# Redesigning an antibody against WrbA

The target is the multimeric flavodoxin WrbA from Bacillota.

Target sequence: MKKVLVLSGSPRKDGNSDTLCDQFIKGVEESGHSATKIYVRDCKIGSCNACYACKKNGICVQKDDMSDILQQMINADVIVLATPVYFYSMDGQMKTLIDRTLPRYTEIKDKDFYFIATAAAGKSAMERTIDSLRGFTDCLPRAHVKGVIYGAGAWQLGDIQGNKAMREAYETGKNV

Starting antibody Fv, numbered sequentially along its heavy (H:) and light (L:) chains: VH: QITLKESGPTLVKPTQTLTLTCTFSGFSLDDAGAIVSWIRQPPGKALEWLASINDEDAKLYNPSLKSRLTVTKDTSKNQVVLTMTNMDPVDTATYYCARGDYTYFDYWGQGTLVTVSS VL: DIQMTQSPSSLSTSVGDRVTITCRASQDIDDDLAWYQQKPGKAPKLLIYDADSLQSGVASRFSGSGSGTDFTFTISSLQPEDVATYFCQQRFSLPWTFGQGTKLEIK

Every structure and outcome here comes from a prediction, with no binding measured in the lab.

## 1. What does H:L60Y + L:R91S + L:F92V do?

Result: The trio is predicted to bind far worse than the starting design, which remains the reference.

In the reference, H:L60 in CDR-H2 rests against target Q161. In CDR-L3, L:R91 grazes target G162, while L:F92 covers target A121, G122, A152 and G153. The variant cannot be placed reliably on WrbA. Losing a flat ring over those small loop residues could be costly, but the three effects cannot be separated.

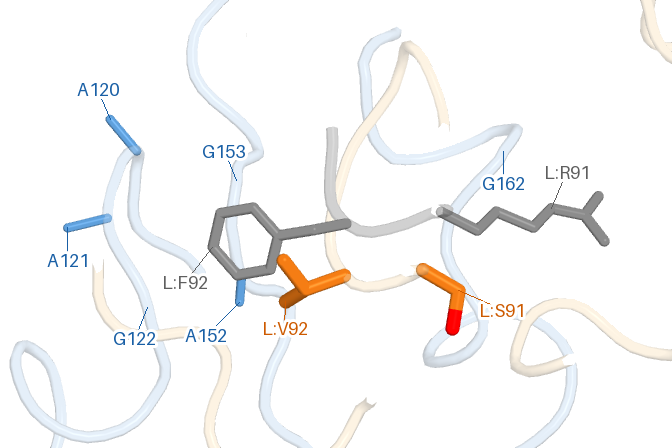
L:F92V and L:R91S near target G122, A152, G153 and G162, with old side chains gray, new ones orange and target residues blue. These views use one predicted model apiece and draw its polar contacts as dashes; the text follows the consensus of the predictions, so the two can differ.

## 2. How does H:E56L affect the interface?

Result: Predicted binding is essentially unchanged, and the reference keeps its glutamate.

This CDR-H2 residue gives up a salt bridge with target K26, and the leucine only brushes target Q23, Q161 and M166. The bridge seems dispensable, perhaps because neighboring H:D55 also pairs with that lysine.

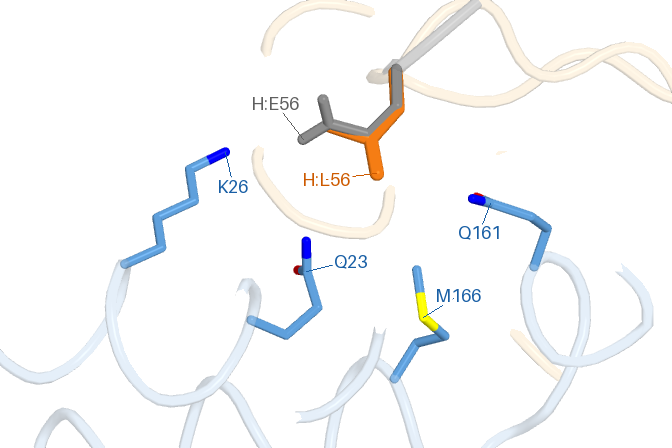
H:E56L beside target Q23, K26, Q161 and M166.

## 3. What happens with L:D30W?

Result: The change is computed to be highly unfavorable and is dropped.

L:D30 in CDR-L1 hydrogen bonds to the backbone of target K123. With tryptophan, no dependable binding arrangement emerges. The bulky ring cannot accept a hydrogen bond as a carboxylate does, and it may also crowd the site.

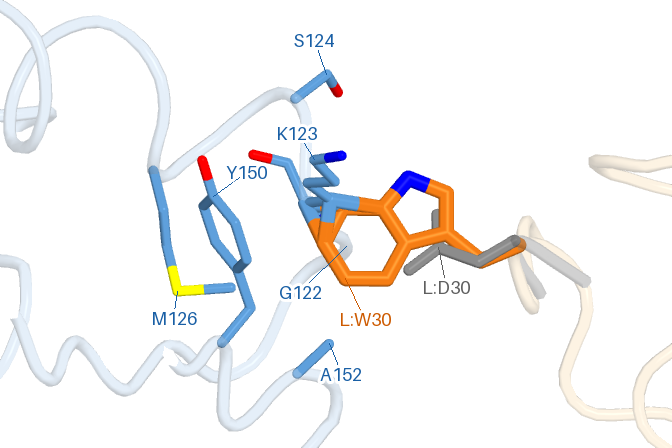
L:D30W near target G122, K123 and S124.

## 4. How does L:F92Y compare?

Result: This variant is a much poorer predicted binder, so phenylalanine stays.

Tyrosine adds just a hydroxyl to the ring lying on target A121, G122, A152 and G153, yet the modelled complex becomes uncertain. Alanine and glycine let a ring approach the backbone closely, possibly leaving neither room nor a partner for the extra polar group.

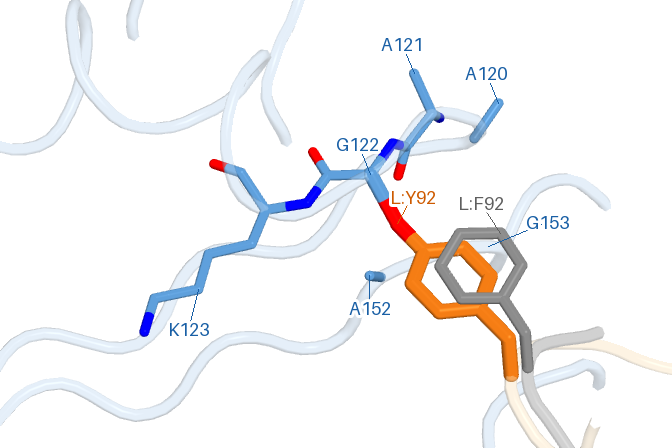
L:F92Y with target A121, G122, A152 and G153.

## 5. What is the effect of H:A32V?

Result: It is predicted to strengthen binding, and the variant becomes the reference.

Both alanine and valine at this CDR-H1 position sit against Y170 on a target helix. The partner is the same, so the gain plausibly comes from valine offering more nonpolar surface to the aromatic ring.

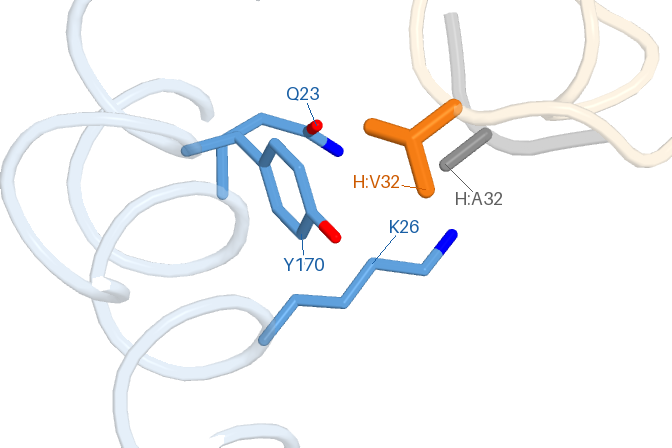
H:A32V near target Q23, K26 and Y170.

## 6. How does H:Y102F + L:D30E + L:R91Q fare?

Result: Together, the changes are predicted to weaken binding sharply, and the reference stands.

Beforehand, H:Y102 in CDR-H3 leans on target R167, L:D30 touches target G122 and bonds to the K123 backbone, and L:R91 skims target G162. The variant has no trustworthy placement from which to read new contacts. A longer acid at L:30 might misalign the backbone bond, but this variant isolates no cause.

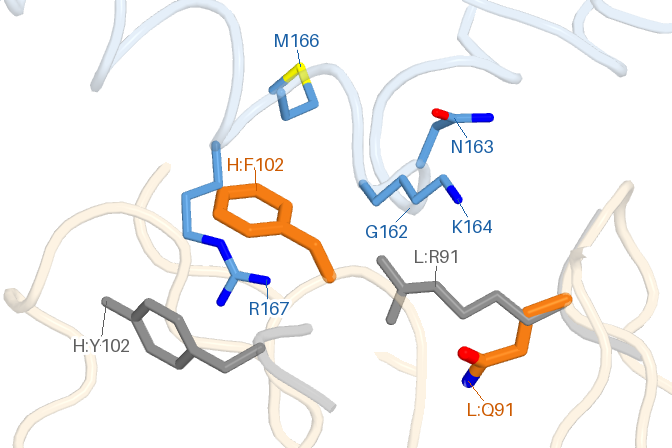
H:Y102F and L:R91Q near target G162, M166 and R167, with the variant overlaid on the reference pose.

## 7. What does L:S93A do?

Result: The change is computed to be about neutral and is not adopted.

Serine and alanine at this CDR-L3 position both lie against target G153. The contact survives without the hydroxyl, suggesting that a small side chain is enough.

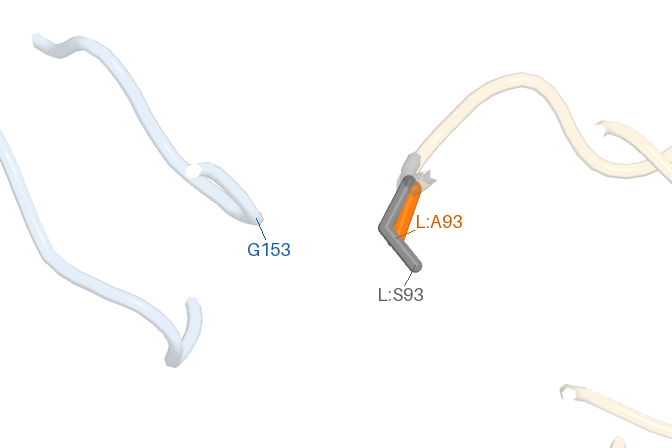
L:S93A beside target G153.

## 8. What happens with L:R91Y?

Result: The variant is predicted to bind worse and is set aside.

Arginine makes only glancing contact with target G162, and tyrosine makes no consistent contact with WrbA. So small a loss hardly explains the outcome. The rigid ring may fit poorly among the antibody's own loops.

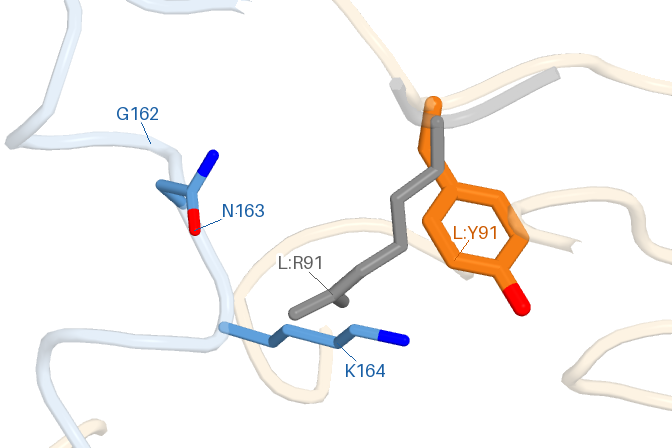
L:R91Y near target G162, N163 and K164.

## 9. How does L:D32T compare?

Result: It is predicted to bind about as well as the reference, which keeps aspartate.

Threonine at this CDR-L1 position loses the salt bridge to target K164 and finds no lasting replacement. L:D31 and L:D50 also pair with that lysine in the starting design, so they may make up for the missing charge.

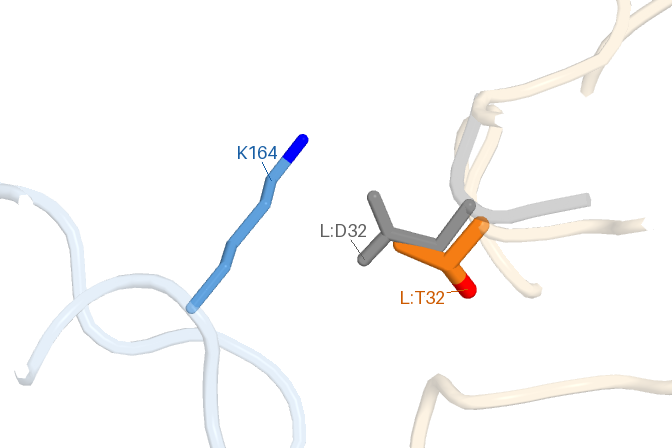
L:D32T beside target K164.

## 10. What is the effect of H:E56D?

Result: Shortening this side chain is computed to be unfavorable, so glutamate remains.

Like the glutamate in the current reference, aspartate hydrogen bonds to target Q23 and forms a salt bridge with target K26. Nearby, however, H:N54 loses its hydrogen bond to the backbone of target Q161. Since leucine is tolerated at H:56, one reading is that the shorter acid tugs CDR-H2 out of position to reach its partners.

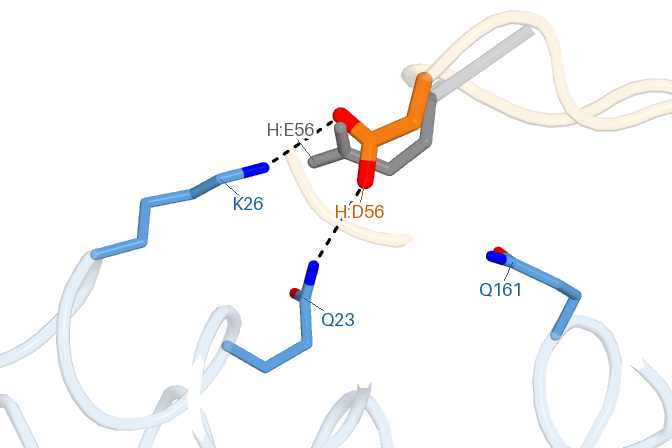
H:E56D with target Q23, K26 and Q161.

## 11. What does H:D55E + L:D32Y + L:F92M do?

Result: The combination is a far poorer predicted binder and is discarded.

In the reference, H:D55 pairs with target K26, L:D32 pairs with target K164, and L:F92 covers the target's alanine and glycine patch. The variant lengthens one acid, replaces another with a ring and trades phenylalanine for a flexible chain. No convincing complex is predicted, and any of the three could contribute.

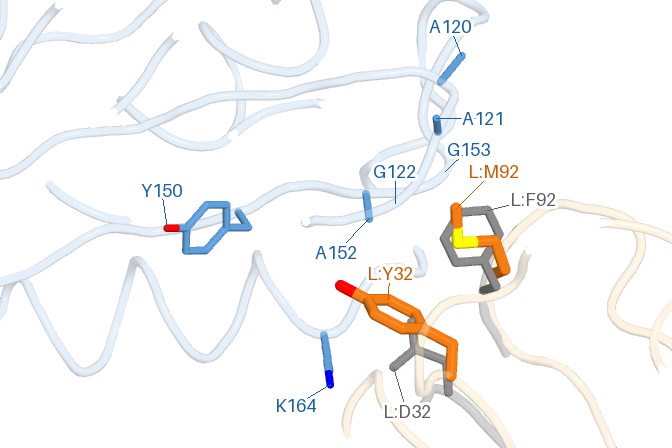
L:F92M and L:D32Y near target G122, A152, G153 and K164.

## 12. How does H:G100S + H:Y102F + L:R91Q fare?

Result: This variant is predicted to bind better, and all three changes enter the reference.

H:F102 nestles against target M166, R167 and Y170, where tyrosine rested on R167 alone. A ring without a hydroxyl may suit the nonpolar parts of that helix. L:Q91 turns a faint touch on target G162 into a backbone hydrogen bond. H:S100 in CDR-H3, like the glycine before it, has no persistent target contact.

Elsewhere, H:T103 gains a hydrogen bond to the target G162 backbone and contact with target K164. H:N54 loses its bond to the target Q161 backbone, and H:E56 its bond to target Q23.

No single change can take the credit. Variant 6 shares two of them, so its very different outcome points to harm from L:D30E, help from H:G100S, or both.

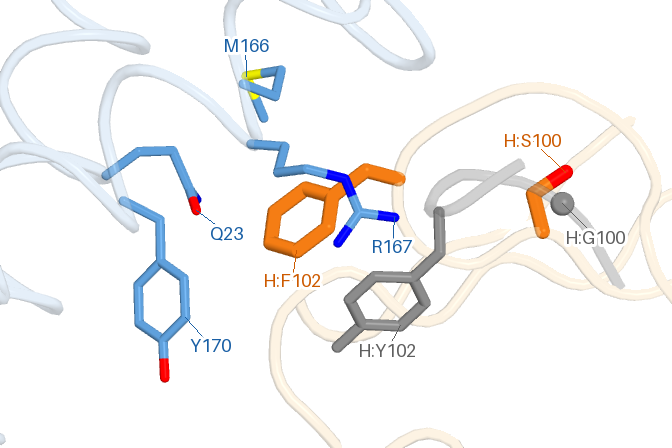
H:Y102F and H:G100S near target M166, R167 and Y170, with the previous binder overlaid on the new pose.

## 13. What happens with H:I35M?

Result: The change is computed to be favorable and joins the reference.

Isoleucine at this CDR-H1 position scarcely reaches target G162, whereas methionine settles against it. A longer, unbranched side chain probably fills the space beside a residue that has no side chain of its own.

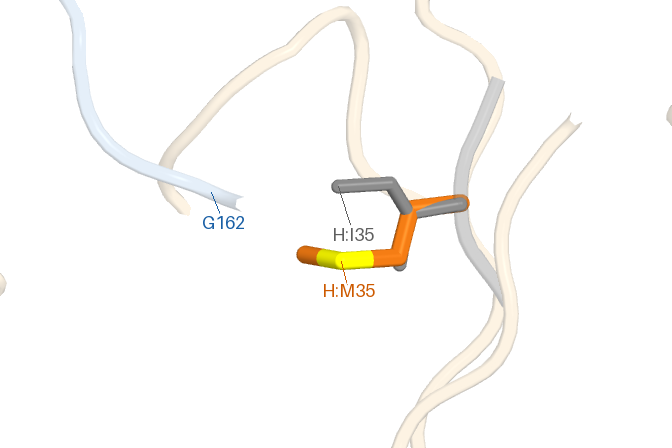
H:I35M beside target G162.

## 14. How does H:A58Q compare?

Result: It is predicted to weaken binding, so alanine stays.

Both side chains at this CDR-H2 position press against target Q161, so the contacts leave the difference unexplained. Glutamine may pay a price for confining a flexible, polar group without gaining a hydrogen bond to the target.

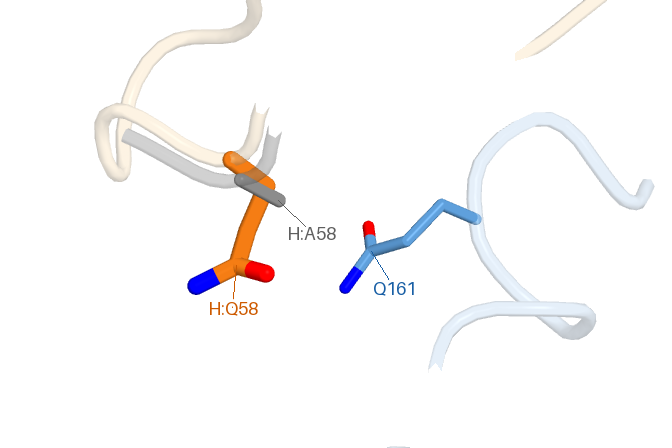
H:A58Q beside target Q161.

## The final design

The best design is variant 13, carrying H:A32V + H:I35M + H:G100S + H:Y102F + L:R91Q. It is a far better predicted binder than the starting antibody, and its interface is modelled with confidence.

Final sequence: VH: QITLKESGPTLVKPTQTLTLTCTFSGFSLDDVGAMVSWIRQPPGKALEWLASINDEDAKLYNPSLKSRLTVTKDTSKNQVVLTMTNMDPVDTATYYCARSDFTYFDYWGQGTLVTVSS VL: DIQMTQSPSSLSTSVGDRVTITCRASQDIDDDLAWYQQKPGKAPKLLIYDADSLQSGVASRFSGSGSGTDFTFTISSLQPEDVATYFCQQQFSLPWTFGQGTKLEIK

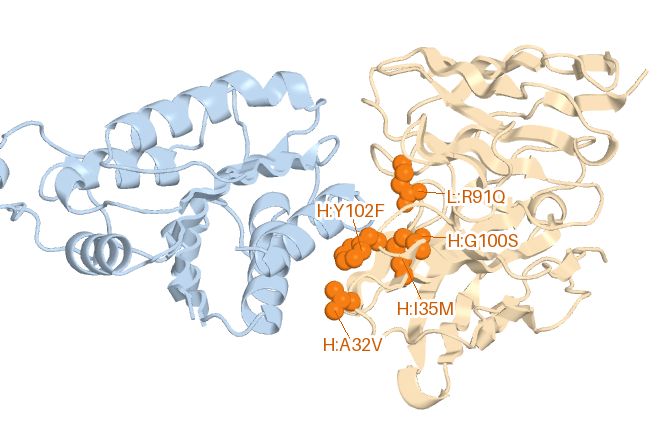
The whole final complex, with WrbA pale blue, the antibody pale orange and side chains that differ from the start as orange spheres.

## What WrbA wants from a binder

Against the target helix bearing M166, R167 and Y170, the predictions favor nonpolar side chains: valine at H:32 and, as part of a combination, phenylalanine at H:102. H:D101 complements them with a salt bridge to target R167.

Around target Q161 and G162, they favor close packing and hydrogen bonds. H:M35 and L:W96 lie against the glycine, while H:T103 and L:Q91 bond to its backbone. H:N54, H:A58 and H:L60 hold the target glutamine.

Near target G122, K123, A152 and G153, they favor keeping the plain aromatic ring of L:F92 and the short acid of L:D30. Every variant altering either is predicted to bind far worse, including the single changes L:F92Y and L:D30W.

Acids face the target's lysines, with H:D55 and H:E56 at K26, and L:D31, L:D32 and L:D50 at K164. There appears to be some slack here, since either H:E56L or L:D32T alone leaves predicted binding about level.

Finally, the predictions argue against aspartate at H:56, glutamine at H:58 and tyrosine at L:91. The first two keep their target partners and are still computed to be unfavorable, which suggests that a side chain needs a suitable length as well as suitable chemistry.